# Minibinder variants against a SnoaL-like domain-containing protein

Target, a SnoaL-like domain-containing protein: MADVIEDLMRANLLDVFNERDENSRRTAIGRTYAPDVRWTDAEGVTTGRDALESKCVALQQQLGDLQFVAAGPVHQLPNFGHLAWQLTGPDGAPVMSGFDVAMVNDGVISELYTVLTPPDA

Starting binder: SKRLRRKKHKALRYLLIIKGQYRLDPDIAIYYSKKLLKLLRKNPKVARSFKATSGLEVMEKVLRKSKNEEIKSLIRKILEVVRAN

Modelled complex:
């Protein structure tokens, strides 16, 4: 019950946005998101698995050696998940923080929201 | 070195804040654009690394998309520093 939303929020963070292997990431995208997923961040809305993957890859190139880590437990409601994260370097010091919110329908993420919460900002 | 790595991560933090805020909170983007410009001017190795990690492409996008003239002015100066290294 709680496992589905927790699994999806962690897959989004760790198996998609933190996954640099193209084949592994594409497989995880197929299991994690609706085909018409809507991903909203400060830049606007990205729709669909292919567009999401393209933006994810561009982000990964920008992040260099930084890694996403979960910064707390998944919080959830029916069809709703929240997971805070940090971007950390090899030394573990946080470079950025934020959180993801997701609407979950039919066992996959249908809407994803990403908010940056800069440390000490 | 650890000092160089820390400065590179600081530049990336400023870049991410500018990228995320220039449309929603221009004053925050201006503040961090000034900090990024100062950091890159003082640290040529960081400016060179910034180009290698797609920082140049992000700054070019902000320049193209921003309607704020102070942000655009600061971004042009950042681009000048990055391209010179």

All structures and changes in binding described here were predicted by computation, and none was measured.

## Helix 1 and target residues 61–66

Round 1 combined the binder mutations His9Arg and Thr53Arg. His9, in helix 1, had hydrogen-bonded to target Asp65 and rested against Leu66 and Val95, while Thr53, in helix 3, had grazed target Gln61 and Gln62. Predicted binding was reduced, so the starting design remained the running best. Arg9 traded the histidine's contacts for a salt bridge to target Asp91, and Arg53 only skimmed the surface. The trade was probably a poor one, although either mutation could have contributed.

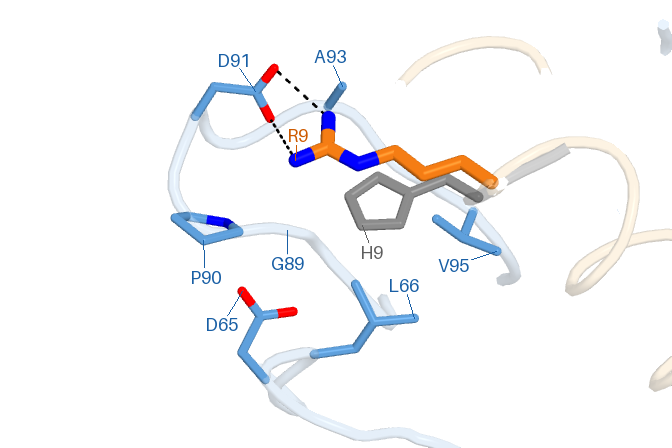
His9Arg near target Asp65, Leu66, Asp91 and Val95, with the old side chain gray, the new one orange and target residues blue. These views use one predicted model apiece and draw its polar contacts as dashes; the text counts only contacts that most of the models share.

Round 2 introduced Leu12His and Ile17Ser in helix 1. Leu12 had lain against target Leu63 and Leu66, and Ile17 against target Met96 and Pro118. The pair was predicted to weaken binding greatly and was dropped. The variant could not be placed reliably, but polar side chains would be expected to suit these hydrophobic patches poorly.

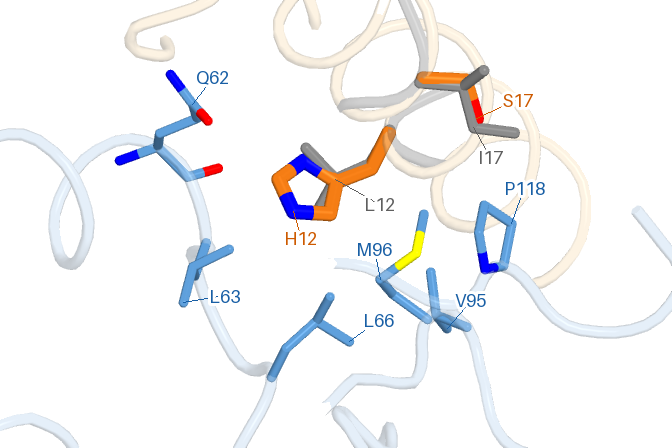
Leu12His and Ile17Ser laid onto the earlier design's pose, near target Leu63, Leu66, Met96 and Pro118.

In round 3, Arg23His replaced a helix 1 residue that had hydrogen-bonded to the backbone of target Glu43. Predicted binding was essentially unchanged, and Arg23 stayed. His23 only brushed target Ala42, suggesting that the hydrogen bond contributed little.

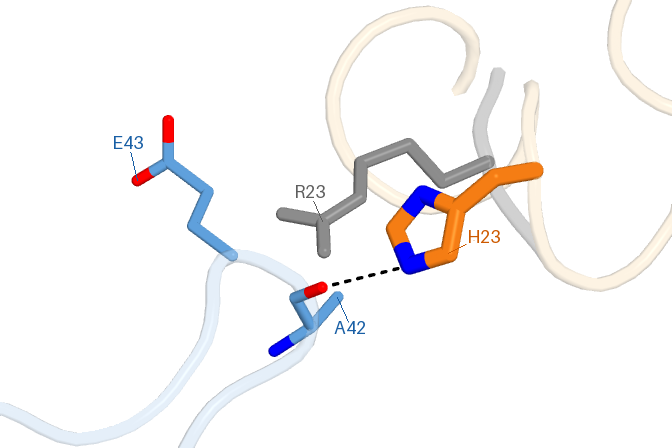
Arg23His beside target Ala42 and Glu43.

Round 4 paired Lys19Ile with Ser54Met. Lys19, in helix 1, had contacted target Glu43 and hydrogen-bonded to Gln62, whereas the binder's loop residue Ser54 had scarcely reached target Gln61. Predicted binding was sharply reduced, and neither mutation was kept. No reliable bound structure emerged. Isoleucine lacks the charge and hydrogen bonding that suit lysine to this polar site, a plausible cause that could not be separated from Ser54Met.

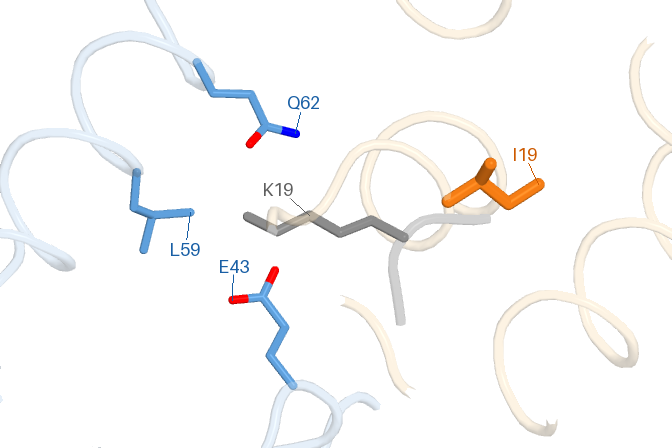
Lys19Ile with target Glu43, Leu59 and Gln62.

Round 5 tested Leu12Tyr and Leu16Ala. These leucines, a helical turn apart, had both touched target Leu63, with Leu12 also meeting target Leu66 and Leu16 target Gln62. The mutations were predicted to weaken binding severely and were discarded. The binding geometry was uncertain, but a bulky ring beside a shortened side chain may have spoiled the hydrophobic fit.

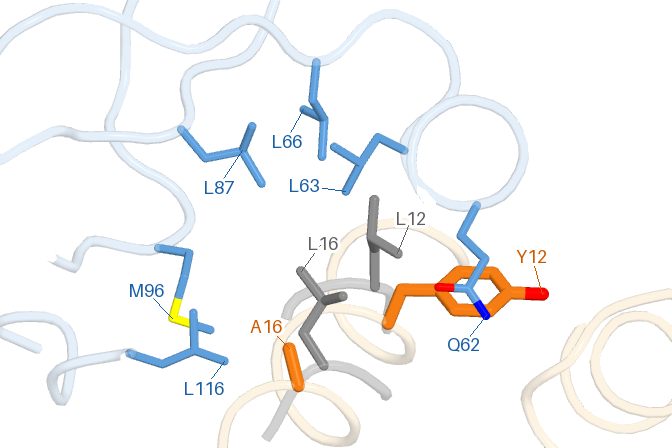
Leu12Tyr and Leu16Ala near target Gln62, Leu63, Leu66 and Met96.

## The target's C-terminal segment

Round 6 brought Gly20Ser in helix 1 and Tyr31Lys in helix 2. Gly20 had made only glancing contact with target Ala42, and Tyr31 had no persistent partner. Predicted binding improved, and this variant became the running best. Ser20 settled against target Leu116, Lys31 formed a salt bridge with target Asp120, and binder Gln21 gained contact with target Pro118. Filling a small gap and complementing an acidic residue may both have helped.

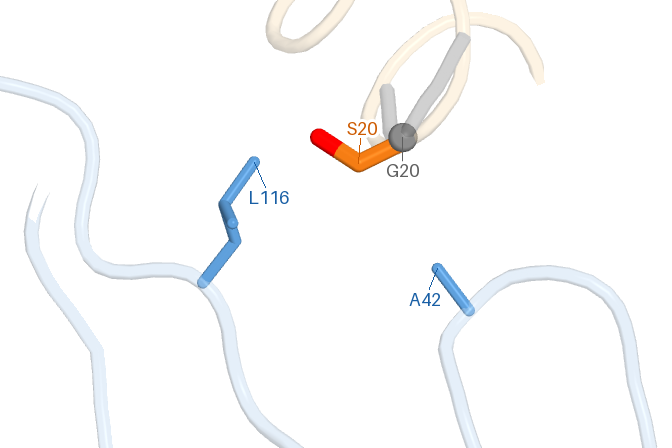
Gly20Ser with target Ala42 and Leu116.

In round 7, Gln21Asp altered the helix 1 residue now resting on target Pro118. Predicted binding stayed about level, and Gln21 was retained. Asp21 made no lasting contact and the Lys31 salt bridge disappeared, but binder Arg13 gained hydrogen bonds to the backbone of target Pro94 and Val95. The gains may have offset the losses.

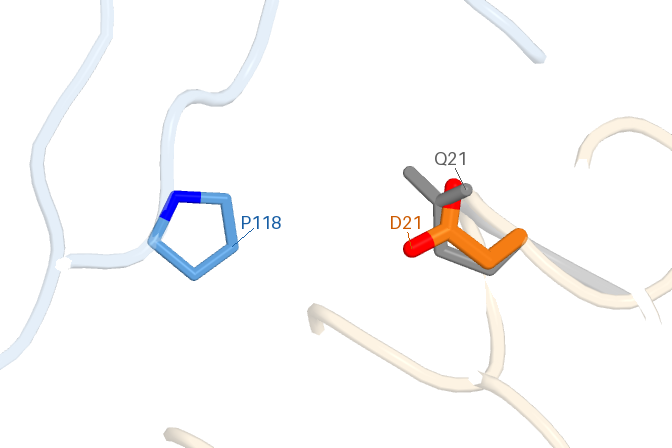
Gln21Asp beside target Pro118.

## The patch at target Leu63 and Leu66

Round 8 tested Leu12Glu alone, where the leucine had sat against target Gln62, Leu63 and Leu66. The mutation was predicted to weaken binding and was rejected. Glu12 hydrogen-bonded to target Gln62 and still reached Leu66, but lost Leu63. Elsewhere, binder Leu16 gained target Met96 and binder Gln21 left target Pro118. The new hydrogen bond probably could not repay the cost of placing a charge against leucines.

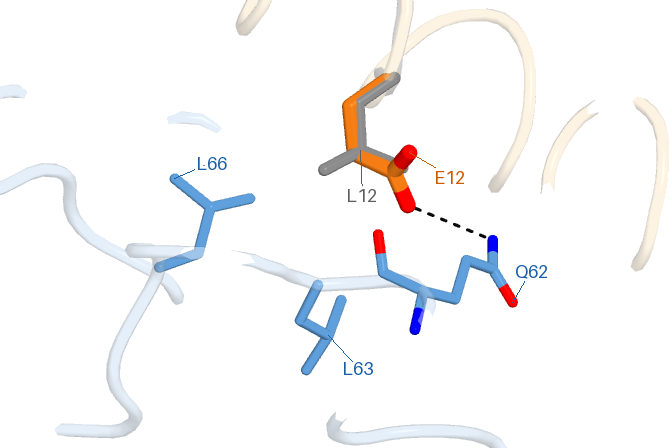
Leu12Glu with target Gln62, Leu63 and Leu66.

Round 9 combined Leu12Met, on the same patch, with Lys19Glu, at the lysine that had met target Glu43 and Gln62. Predicted binding was reduced, leaving the running best in place. Met12 touched only target Gln62, and Glu19 sat close to the likewise negative target Glu43. Binder Arg13 replaced Lys31 as the partner of target Asp120, and binder Gln21 again lost its contact. Charge repulsion and poorer hydrophobic packing were both likely contributors.

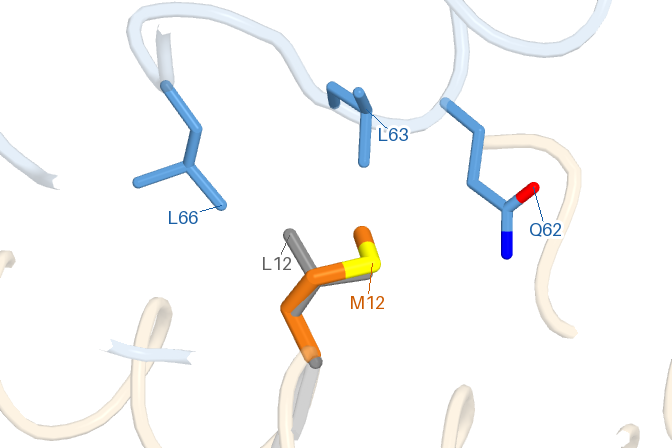
Leu12Met with target Gln62, Leu63 and Leu66.

In round 10, Leu12Met was paired with Arg23Phe. Leu12 had covered the leucine patch, and Arg23, in this running best, had hydrogen-bonded to the backbone of target Ala42. This pair was also predicted to weaken binding and was set aside. Met12 reached target Gln62 and Leu66 but missed Leu63, while Phe23 found no stable partner. The earlier tolerance of histidine at position 23 pointed toward methionine as the cause, without establishing it.

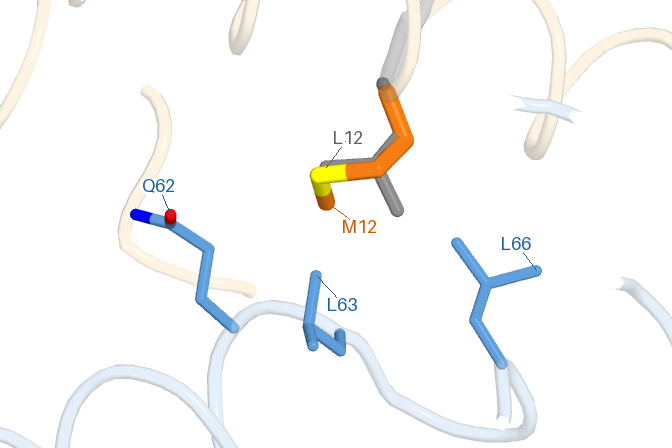
Leu12Met in the round 10 variant, near target Gln62, Leu63 and Leu66.

## The binder's N-terminus and helix 4

Round 11 made the mutation Arg5Met early in helix 1, where arginine had lightly touched target Asp65 and Pro90. Predicted binding was about the same, so Arg5 remained. Met5 lay more fully against target Pro90, a contact that apparently added little.

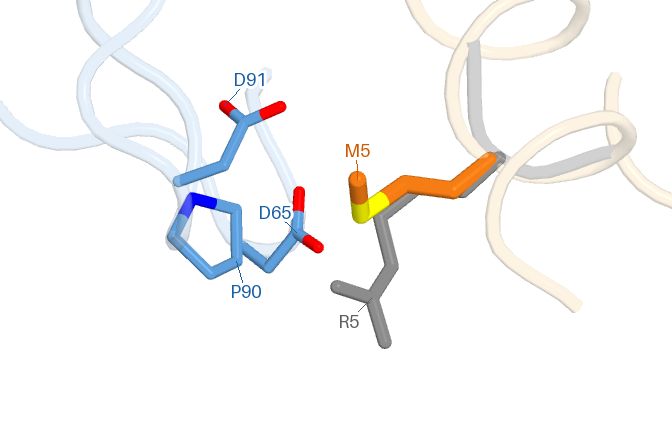
Arg5Met near target Asp65, Pro90 and Asp91.

Arg3Lys, in round 12, changed a helix 1 residue with no sustained target contact. It left predicted binding effectively unchanged and was not adopted. Lys3 also stayed clear of the target, although binder Arg5 gained contact with target Pro90. Little effect would be expected from conserving a charge outside the interface.

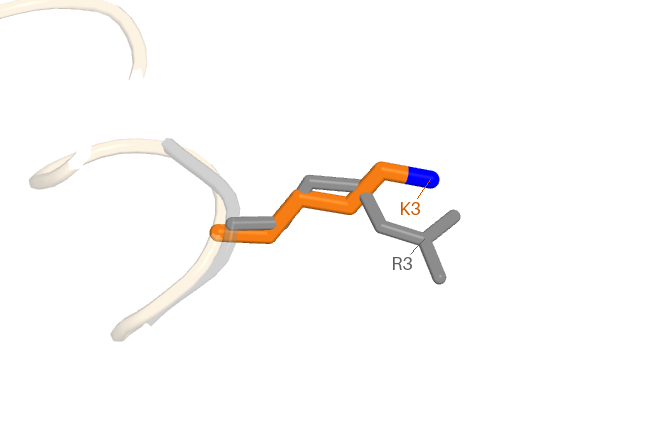
Arg3Lys, with no target residue close enough to be drawn.

Round 13 placed Val58Asn in helix 4, where valine had just reached target Gln62. There was no appreciable change in predicted binding, and Val58 was kept. Asn58 hydrogen-bonded to that glutamine, but target Glu43 lost its contact with binder Lys19 and its salt bridge with binder Lys61. These changes may have cancelled out.

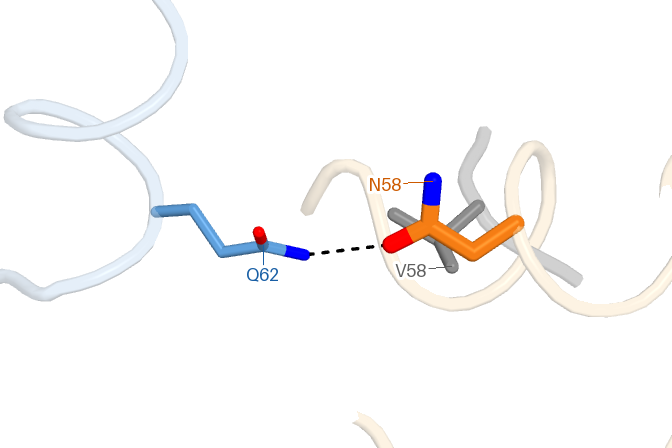
Val58Asn beside target Gln62.

## Helices 1 to 3 across the hydrophobic surface

Round 14 joined Arg13Lys in helix 1 to Thr53Val in helix 3. Arg13 had leaned on target Val95, and Thr53 had grazed target Gln62. Together they were predicted to strengthen binding, and both were carried forward. Lys13 contacted target Val95, Met96 and Pro119, and the Val53 backbone hydrogen-bonded to target Gln62. Binder Ile28 gained target Pro118, while binder Lys31 exchanged its salt bridge for a hydrogen bond to the backbone of target Ala121. A closer overall fit was the likely reason, though neither mutation was tested alone.

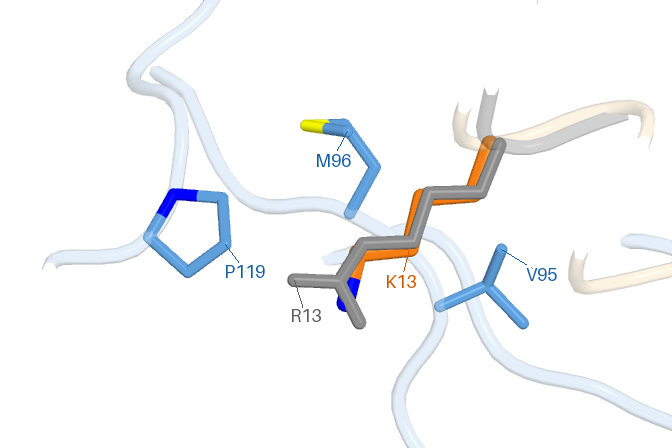
Arg13Lys with target Val95, Met96 and Pro119.

Round 15 introduced Ile28Trp and Lys31Tyr in helix 2, at the residues that had engaged target Pro118 and Ala121, respectively. Predicted binding was reduced, and the running best stood. Trp28 still met target Pro118, but Tyr31 held no steady contact. Binder Lys13 lost target Met96 and Pro119, and binder Gln21 lost target Pro118. The larger ring, the missing lysine or both may have loosened the hold on the target's C-terminal segment.

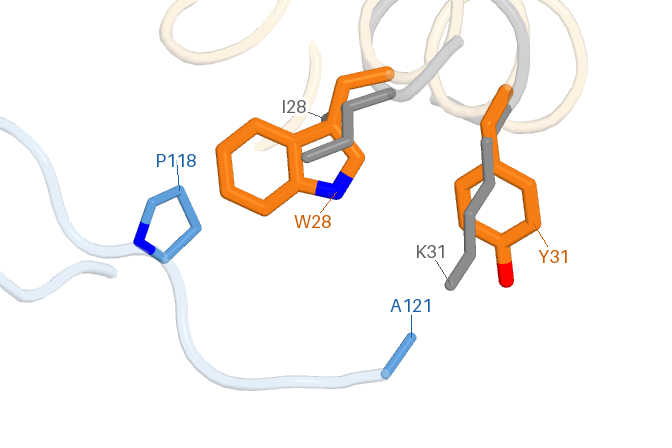
Ile28Trp and Lys31Tyr near target Pro118 and Ala121.

Round 16 tested Ser20Leu and Ile28Met, where serine had touched target Leu116 and isoleucine target Pro118. The combination was predicted to weaken binding and was not retained. Leu20 reached target Ala42, Glu43 and Leu116, Met28 kept the proline contact, and binder Lys19 gained a salt bridge to target Glu43. However, binder Ile17 lost target Pro118, and binder Lys31 lost its hydrogen bond. Extra bulk at position 20 may have displaced these residues, although Ile28Met could also have been responsible.

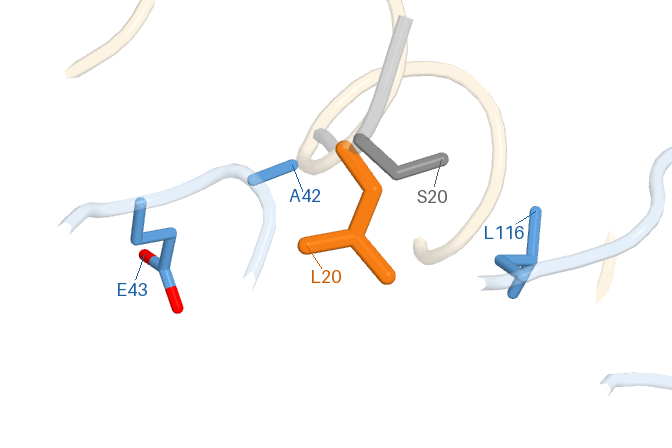
Ser20Leu with target Ala42, Glu43 and Leu116.

In round 17, Leu12Ile changed the side chain lying against target Leu63 and Leu66. Predicted binding improved, and the mutation was kept. Ile12 held both leucines, and binder Leu16 regained contact with target Leu63. Binder Arg23 bonded to the backbone of target Glu43, binder Lys31 returned from target Ala121 to Asp120, and binder Val53 lost its hydrogen bond. Since position 12 kept the same partners, its contacts alone did not explain the gain. Isoleucine's different branching may have seated the helix better.

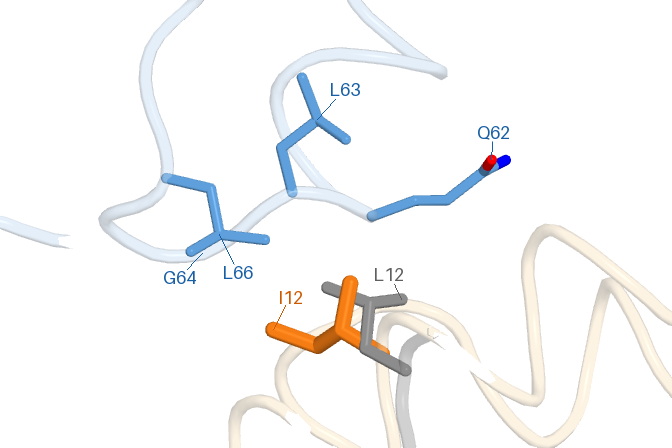
Leu12Ile with target Gln62, Leu63, Gly64 and Leu66.

## The interface as a whole

The round 17 variant was the best overall, with predicted binding greatly improved over the start. It carried Leu12Ile, Arg13Lys, Gly20Ser, Tyr31Lys and Thr53Val, and its interface was modelled with confidence.

Final binder: SKRLRRKKHKAIKYLLIIKSQYRLDPDIAIKYSKKLLKLLRKNPKVARSFKAVSGLEVMEKVLRKSKNEEIKSLIRKILEVVRAN

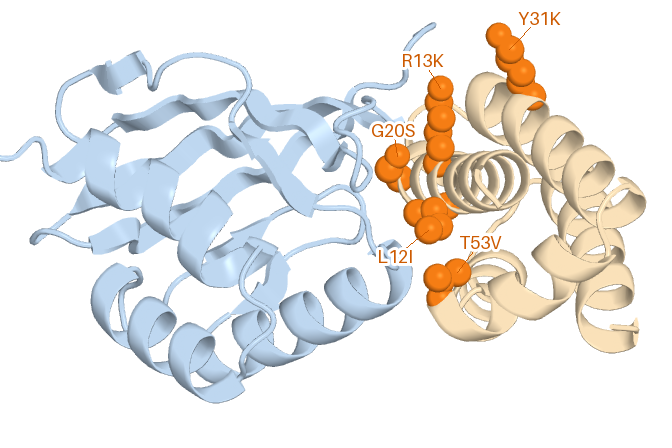
The final complex, with the target pale blue, the binder pale orange and side chains that differ from the start as orange spheres.

The predictions favored a binder whose helix 1 laid branched aliphatic side chains on the target's hydrophobic patches: Ile12 and Leu16 at target Leu63 and Leu66, and Ile17 at target Met96 and Pro118. The evidence was clearest at position 12, where single mutations placed isoleucine above leucine and leucine above glutamate.

Around this core, the favored design had His9 bonded to target Asp65, Lys19 between target Glu43 and Gln62, and Lys13 along target Val95 and Met96. It also had a small Ser20 at target Leu116, Ile28 at target Pro118, Val53 at target Gln62, and Lys31 and Tyr32 at target Asp120. These preferences were less certain, since they rested on paired mutations and Tyr32 was never varied. Binder positions 3, 5, 21, 23 and 58 each tolerated a substitution without predicted benefit.

The predictions disfavored variants with polar or charged residues in the hydrophobic core, methionine or tyrosine at position 12, loss of the lysine facing target Glu43, or added bulk at positions 20 and 28. New contacts alone did not ensure better predicted binding, particularly when they displaced existing packing.